# Questions at an Interface: A Minibinder Against a Se/S Carrier Protein-like Domain

The target is a putative Se/S carrier protein-like domain-containing protein from Desulfosporosinus; the sequence shown may be one domain of it.

Target sequence: MESSELYFAIFFTTSGAIRFNRFLRNNNIVAEVKPVPRNISTSCAVGVEFYYKGDLSMLLIQDIKQLYNIKSNQYILKYAKSH

The binder is a 94-residue minibinder.

Starting design: PGIFEFPPGSEGEQFKFTPDELADVSFKFPDGSILELSKEFKDKIKKDKDLKIGVIWYIEDDPDDPDIKYNILLIVIYDKNGNATMYEFKKKIQ

In silico complex, binder last:
């Protein structure tokens, strides 16, 4: 019963977001570049929304700044890169 | 009227525009193609001088045919309250 979960990834740069979006799409993962919600403090204007099923550690090598799980319109922080 | 040329290697970089600057420009991609924003869109943006505008270019493959590519132009607009709207424009790379 493992279904894909919805995530939102935040990056240090917009170039990072675009590269991650391309990576996901090249691996047949449904992904979309979207503006970062205003209640998430960041200097980067865009992030990546995507559906994923699997070990999150495989994604973290992609230099993600913050990773949120989206459930019931709530953003639940799953990972944040330290200072 | 002007042309903003995306530098080679600038894929994914954010460029900042004022509403007036955005209204006076067409975008030229590294392959030489040009994208012009509609007058309707330009007029809508010019109504609010306080908008903060980011422009991002990248290339995306067609999901059904890997030999077909598009220039993608993202325009991200923040109002004075921080509300964000994003517009996506596509131009096929010939």
């Amino acid at each position: 019963m493992e279904s894909s979960e919805l995530y939102f990834a935040i990056f240090f740069t917009t170039s990072g977001a675009i590269r991650f979006n391309r990576f996901l799409r090249n691996n047949n993962i449904v992904a979309e570049v979207k503006p970062v919600p205003r209640n998430i403090s960041t200097s980067c204007a865009v992030g990546v929304e995507f559906y994923y099923k699997g070990d999150l550690s495989m994604l973290l090598i992609q230099d993600i700044k913050q990773l949120y799980n989206i459930k019931s319109n709530q953003y639940i922080l799953k990972y944040a890169k330290s200072h | 009227p002007g042309i903003f040329e995306f530098p080679p290697g600038s894929e994914g970089e954010q460029f900042k525009f004022t509403p007036d600057e955005l209204a006076d420009v067409s975008f030229k991609f590294p392959d030489g193609s040009i994208l012009e924003l509609s007058k309707e869109f330009k007029d809508k943006i010019k109504k609010d001088k306080d908008l903060k505008i980011g422009v991002i270019w990248y290339i995306e493959d067609d999901p059904d045919d890997p030999d077909i590519k598009y220039n993608i132009l993202l325009i991200v607009i923040y109002d004075k309250n921080g509300n964000a709207t994003m517009y996506e424009f596509k131009k096929k790379i010939q």

How does the starting design sit? It lies against a target helix carrying T14, S15, I18, R22 and R25, and against a neighbouring strand and loop running from V33 to R38, with A45 and V46 close by. On the binder, a loop supplies E11, which forms a salt bridge with target R22, and G12 and Q14, whose backbones hydrogen-bond near the start of the helix. Strand 5 supplies I56 and Y58, which rest on I18, and E60, which pairs with R25. Strands 6 and 7 cover the rest: L74 meets V33, Y78 and V76 meet A45, N83 bonds to R38, A84 touches P35, and M86 covers K34 and P35.

Structures and outcomes alike are computed, not measured: each mutation's effect is inferred from a predicted model of the complex. Whether any of these designs really binds is unknown.

## 1. V76P with N81I

Is the pair V76P and N81I, made on the starting design, expected to be affinity-enhancing or affinity-reducing?

Expected to be reducing, and by a large margin, so the starting design remains the running best. V76 sits in strand 6 and rests on target A45; N81 is in a loop with no steady target contact. With both changed, the model no longer places either residue with confidence. Proline fits poorly inside a strand, which probably matters here, but the two mutations came together and the blame can't be divided.

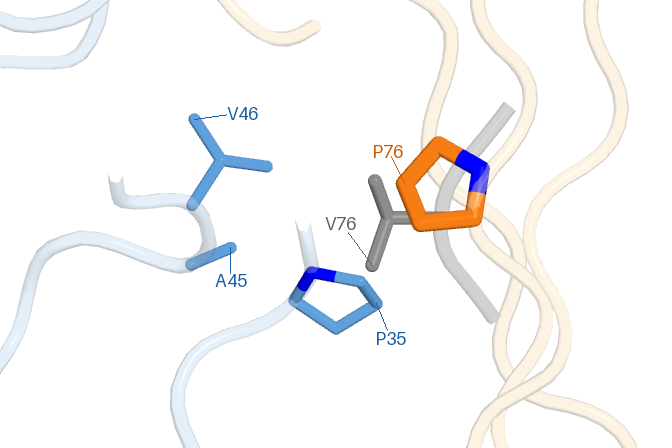
Close-up of V76P, with the old side chain in gray, the new one in orange and target residues P35, A45 and V46 in blue. These views use one predicted model apiece and draw its polar contacts as dashes; the text goes by what most predictions agree on, which may be fewer bonds.

## 2. I59A with M86F

With respect to the target, does the variant carrying I59A and M86F bind more tightly than the running best?

No; binding is predicted to be much weaker, and the running best is unchanged. I59, in strand 5, holds target R22 through a backbone hydrogen bond. M86, in strand 7, lies over K34 and P35. The variant yields no trustworthy placement for either position. One mutation trims a greasy side chain and the other swaps a flexible one for a rigid aromatic ring; either could be disruptive, and this round doesn't say which is.

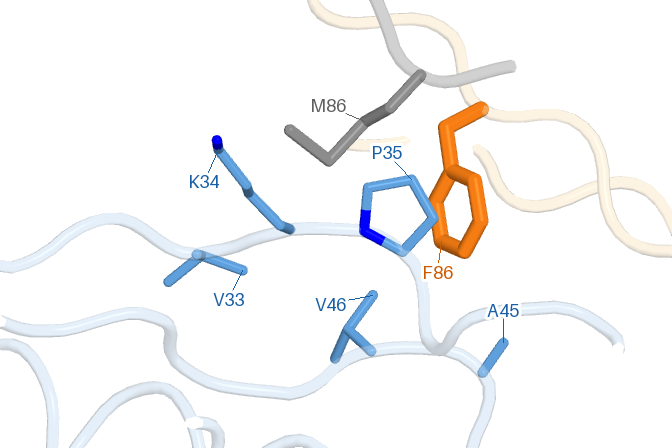
Close-up of M86F, with target residues V33, K34, P35, A45 and V46.

## 3. I56M

Rate I56M as a modification to the binder's binding.

Harmful, most likely, and strongly so; the running best stays. I56 is a strand 5 residue nestled among target T14, I18 and V46. Methionine is also greasy, yet the modelled interface loses its definition once it is there. Since the character of the side chain barely changes, shape is the likelier issue: isoleucine is compact and branched, methionine long and floppy.

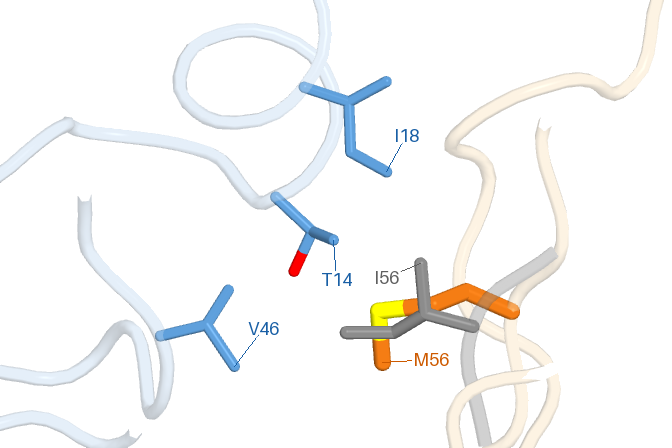
Close-up of I56M, with target residues T14, I18 and V46.

## 4. E60Q with L74R

Does combining E60Q and L74R weaken binding?

Yes, the prediction is that it does, severely, so the running best carries on as before. E60 in strand 5 forms a salt bridge with target R25, and L74 in strand 6 rests on V33. Glutamine has no charge to offer R25, and arginine puts a charge where a greasy side chain met a greasy residue. Both changes look unfavorable on paper, but the model gives no reliable new contacts, and the round can't separate them.

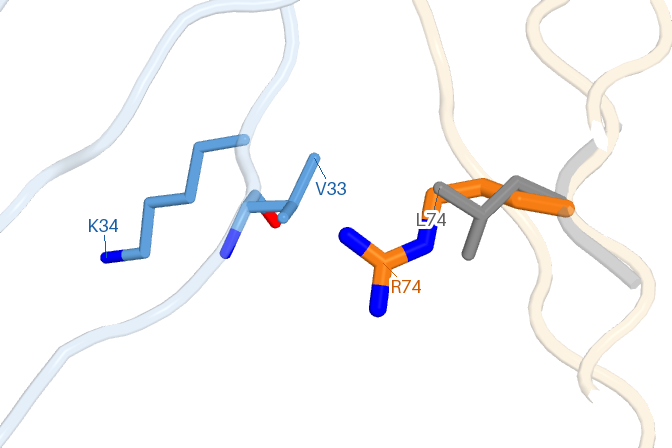
Close-up of L74R, laid onto the earlier design's pose, with target residues V33 and K34.

## 5. F89Y

Would F89Y be a step backward for this binder?

No, a step forward, by prediction: the variant ranks better and becomes the running best. F89 is in strand 7 and has no steady contact with the target, and neither does the tyrosine that replaces it. The only listed change is elsewhere, where E60 no longer lies along R25, though their salt bridge remains. The contacts therefore don't explain the gain. An effect within the binder itself is possible, but that is a guess.

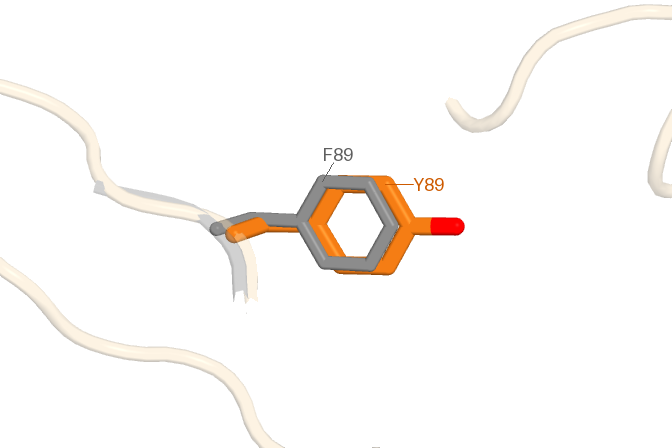
Close-up of F89Y, where no target residue is close enough to be drawn.

## 6. M86L

Would M86L, now made on the F89Y design, hurt how this binder sticks to the target?

Yes, it's predicted to hurt, and badly, so the F89Y design remains the running best. Leucine at 86 still covers K34 and P35, just as methionine does. E60 and Y78 even pick up contacts with R25 and A45. The listed loss is at Q14, whose side chain gives up a hydrogen bond to the backbone of A45. That seems small beside so large a drop. Perhaps methionine's longer, more flexible chain suits this spot, but the contacts alone don't show it.

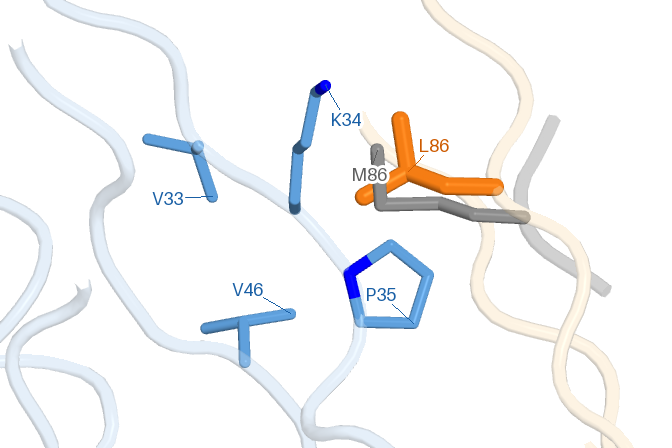
Close-up of M86L, with target residues V33, K34, P35 and V46.

## 7. Q14E

Is Q14E expected to be affinity-enhancing or affinity-reducing?

Expected to be reducing, plainly though not drastically; the running best is kept. Q14 is a loop residue that works in three ways: its backbone bonds to T14, its side chain bonds to the backbone of A45, and it also rests against T14. Glutamate keeps only the last of these. The two side chains are nearly the same size, so the new negative charge is the likely reason the hydrogen bonding is lost.

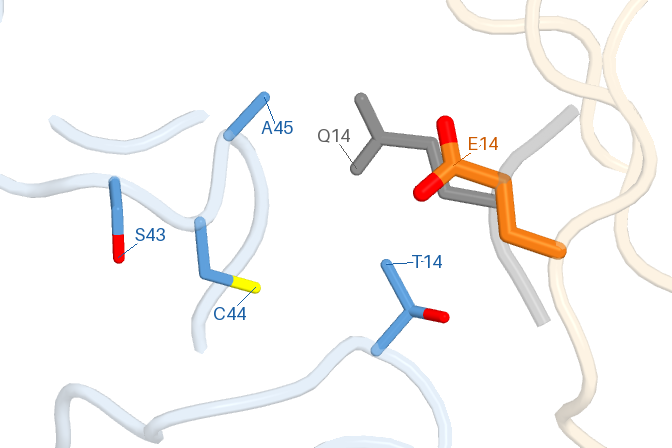
Close-up of Q14E, with target residues T14, S43, C44 and A45.

## 8. G82L

With respect to the target, does the G82L variant bind more tightly than the running best?

No; binding is predicted to be weaker, and the running best holds. G82, at the strand 7 edge of the interface, only grazes target R38. Leucine makes fuller contact with that same arginine, yet the design ranks worse. More contact isn't always better contact: a bulky, greasy side chain is probably a poor partner for a charged one, and glycine leaves room.

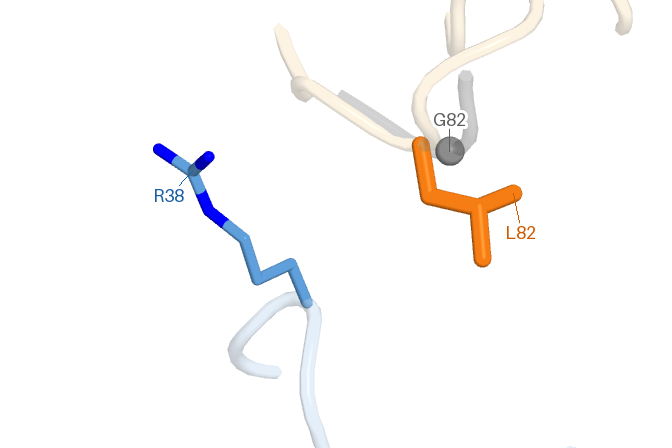
Close-up of G82L, with target residue R38.

## 9. K52G

Rate K52G as a modification to the binder's binding.

Beneficial, most likely: the prediction is better, and the mutation is carried forward, so the running best now has F89Y and K52G. K52 is in strand 5 and makes no steady contact with the target; glycine makes none either. No contact accounts for the gain. Removing a positive charge from a binder facing several target arginines might help at a distance, but that is only a tentative inference.

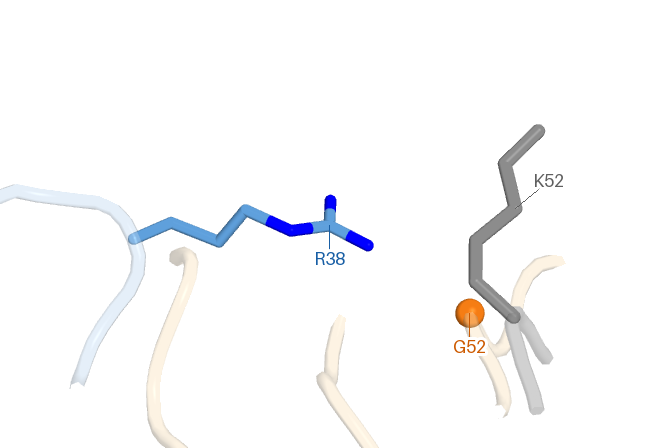
Close-up of K52G, with target residue R38.

## 10. L74N with M86G

Does the pair L74N and M86G weaken binding?

Yes, it does, by a wide predicted margin, and the running best is untouched. L74 covers V33, and M86 covers K34 and P35, so together they form much of the greasy patch over this target strand. Asparagine is polar and glycine has no side chain, so that cover is probably lost. The model can't settle on a pose to confirm it, and the shares of the two mutations stay unknown.

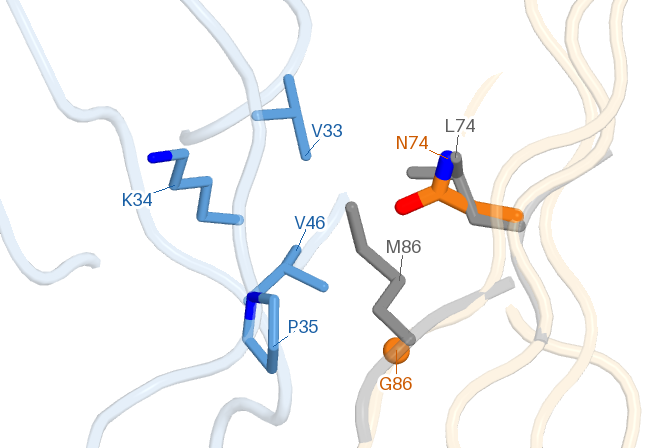
Close-up of M86G and L74N, with target residues V33, K34, P35 and V46.

## 11. G9P

Would G9P be a step backward for this binder?

No, more like standing still: the predicted difference is negligible, and the mutation is not carried forward. G9 lies in the loop ahead of E11 and has no steady contact with the target. Proline at the same place has none either. Proline is much stiffer than glycine, but this stretch of loop apparently tolerates that.

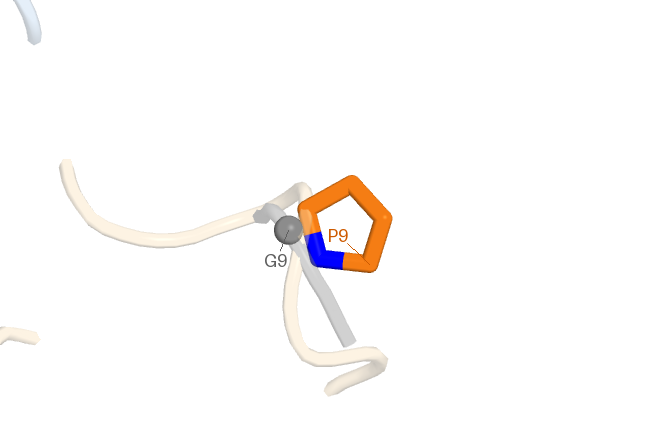
Close-up of G9P, where no target residue is close enough to be drawn.

## 12. Y58R with E60Q

Would Y58R together with E60Q hurt how this binder sticks to the target?

Yes, it's predicted to hurt a great deal, so the running best stays. Y58 and E60 are strand 5 neighbours facing the target helix: Y58 rests on I18 and E60 pairs with R25. The double mutation adds a positive charge and removes a negative one beside a helix that already carries R22 and R25. Repulsion is a reasonable suspicion, but no dependable pose emerges, and the pair hides which mutation costs more.

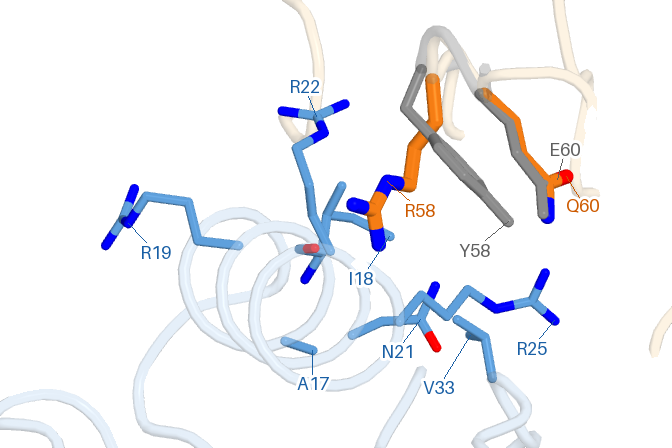
Close-up of Y58R and E60Q, laid onto the earlier design's pose, with target residues A17, I18, R19, N21, R22, R25 and V33.

## 13. F15Y with A84P

Is the pair F15Y and A84P expected to be affinity-enhancing or affinity-reducing?

Expected to be enhancing. The double mutant ranks better and becomes the running best, adding both mutations to F89Y and K52G. F15, in strand 2, has no steady target contact before or after. A84, in strand 7, touches P35; as proline it reaches both P35 and P37. Y78 also gains contact with V36, while I56 lets go of V46. The larger greasy surface at 84 is a plausible contributor, but F15Y came along with it, so neither can be credited alone.

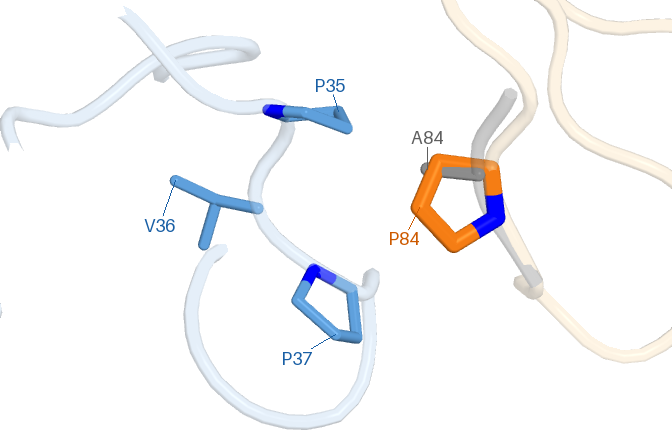
Close-up of A84P, with target residues P35, V36 and P37.

## 14. E11I with Y78E

With respect to the target, does the variant with E11I and Y78E bind more tightly than the running best?

No; binding is predicted to be far weaker, and the running best is retained. E11 forms a salt bridge with R22, and isoleucine there merely brushes S15. Y78, in strand 6, spreads over V36, P37, R38 and A45 and bonds to the backbone of V36; glutamate keeps none of this. Nearby, G82 loses its backbone bond with R38, and P84 loses P37. I56 regains V46, which is little compensation. Losing a charge pair and a broad aromatic contact together probably explains the fall, in unknown proportions.

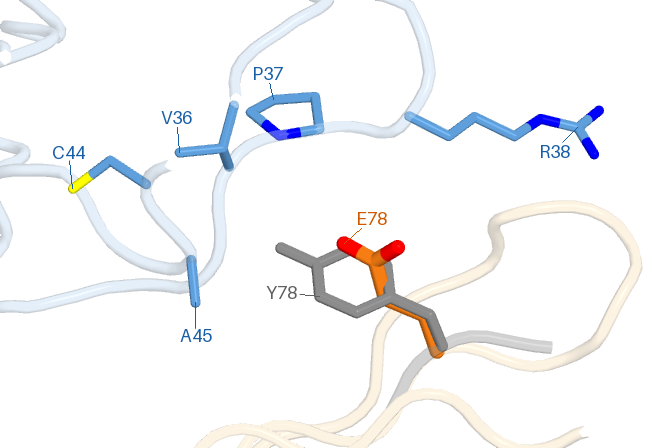
Close-up of Y78E, with target residues V36, P37, R38, C44 and A45.

## 15. I59D

Rate I59D as a modification to the binder's binding.

Harmful, most likely, and heavily so; the running best doesn't change. This one is surprising. The backbone bond from position 59 to R22 survives, aspartate adds a salt bridge with the same arginine, and E11 gains a backbone bond to S15. On contacts alone the variant looks richer, so they don't explain the result. One possibility is that the greasy isoleucine supports the strand in a way a charged residue can't.

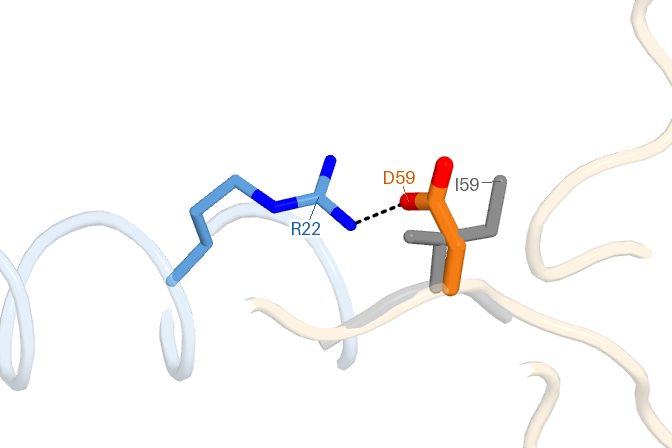
Close-up of I59D, with target residue R22.

## 16. Y58R

Does Y58R, this time on its own, weaken binding?

Yes, it does, again by a large predicted margin, and the running best stands. Without E60Q alongside, the arginine is enough to cause a severe drop. Y58 offers an aromatic face to I18; arginine replaces it with a positive charge close to R22. Losing the greasy contact and adding like charge both fit the result, though the model again offers no firm pose to check.

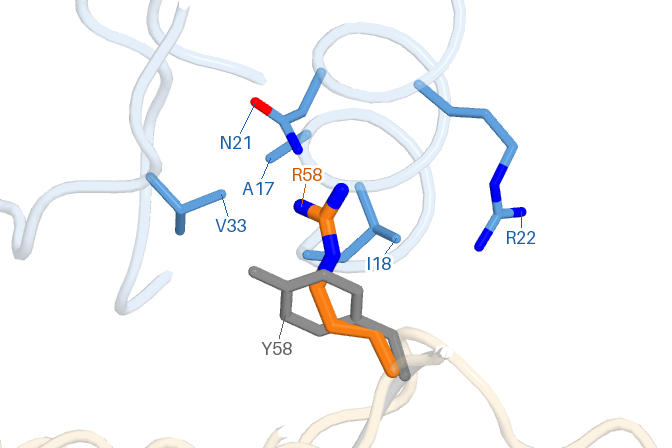
Close-up of Y58R, laid onto the earlier design's pose, with target residues A17, I18, N21, R22 and V33.

## 17. Q14S

Would Q14S be a step backward for this binder?

Yes, binding is predicted to worsen, plainly but not drastically, so the running best is kept. Q14 now also touches A45, besides its bonds to T14 and A45. Serine retains only the contact with T14. Y78 also lets go of P37, while I56 picks up V46. Serine is polar but short, so it probably can't reach what glutamine reaches.

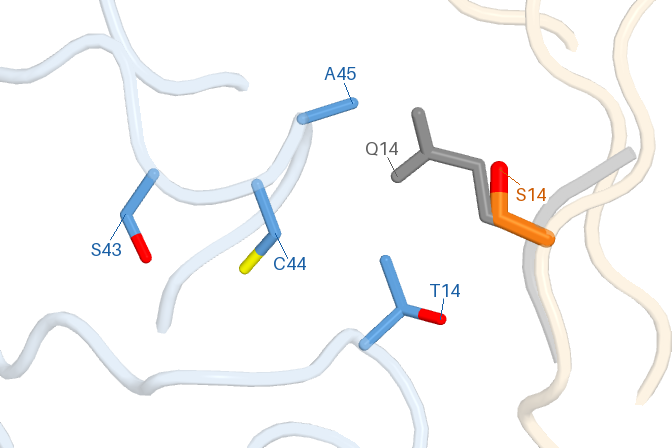
Close-up of Q14S, with target residues T14, S43, C44 and A45.

## Where does the design end up?

The overall best is the running best from round 13, carrying F15Y, K52G, A84P and F89Y. It is predicted to be far better than the starting design, with a confidently modelled interface.

Final design: PGIFEFPPGSEGEQYKFTPDELADVSFKFPDGSILELSKEFKDKIKKDKDLGIGVIWYIEDDPDDPDIKYNILLIVIYDKNGNPTMYEYKKKIQ

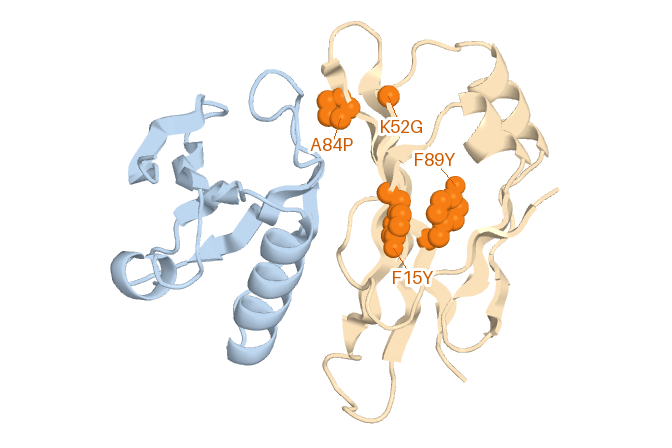
The whole final complex, with the target in pale blue, the binder in pale orange and the side chains that differ from the start as orange spheres.

## What does this target want from a binder?

The predictions favor greasy side chains over the helix and the strand beside it. Position 56 wants isoleucine, since even methionine fails there. Position 58 wants tyrosine over I18, and arginine alone is enough to spoil it. Position 86 wants methionine: leucine alone is much worse, and phenylalanine and glycine fail in company with other mutations. Leucine at 74 looks worth keeping over V33, though its polar replacements were only tried in pairs.

The target's arginines favor acidic partners in the right places: E11 with R22, and E60 with R25. Neither was tested alone, so that advice rests partly on charge. A salt bridge is no guarantee either, as aspartate at 59 shows; isoleucine is favored there.

Around A45, the predictions favor glutamine at 14, long enough and uncharged, and a broad aromatic such as Y78, though Y78 was only changed alongside E11. Proline at 84 suits the P35 and P37 stretch, with its credit shared with F15Y. Glycine at 82 is better left small beside R38.

What is best avoided? Positive charge facing the helix, bulk at 82 and, more tentatively, proline within strand 6. Finally, positions away from the interface deserve attention: F89Y and K52G both help in the predictions without touching the target, for reasons the contacts don't reveal.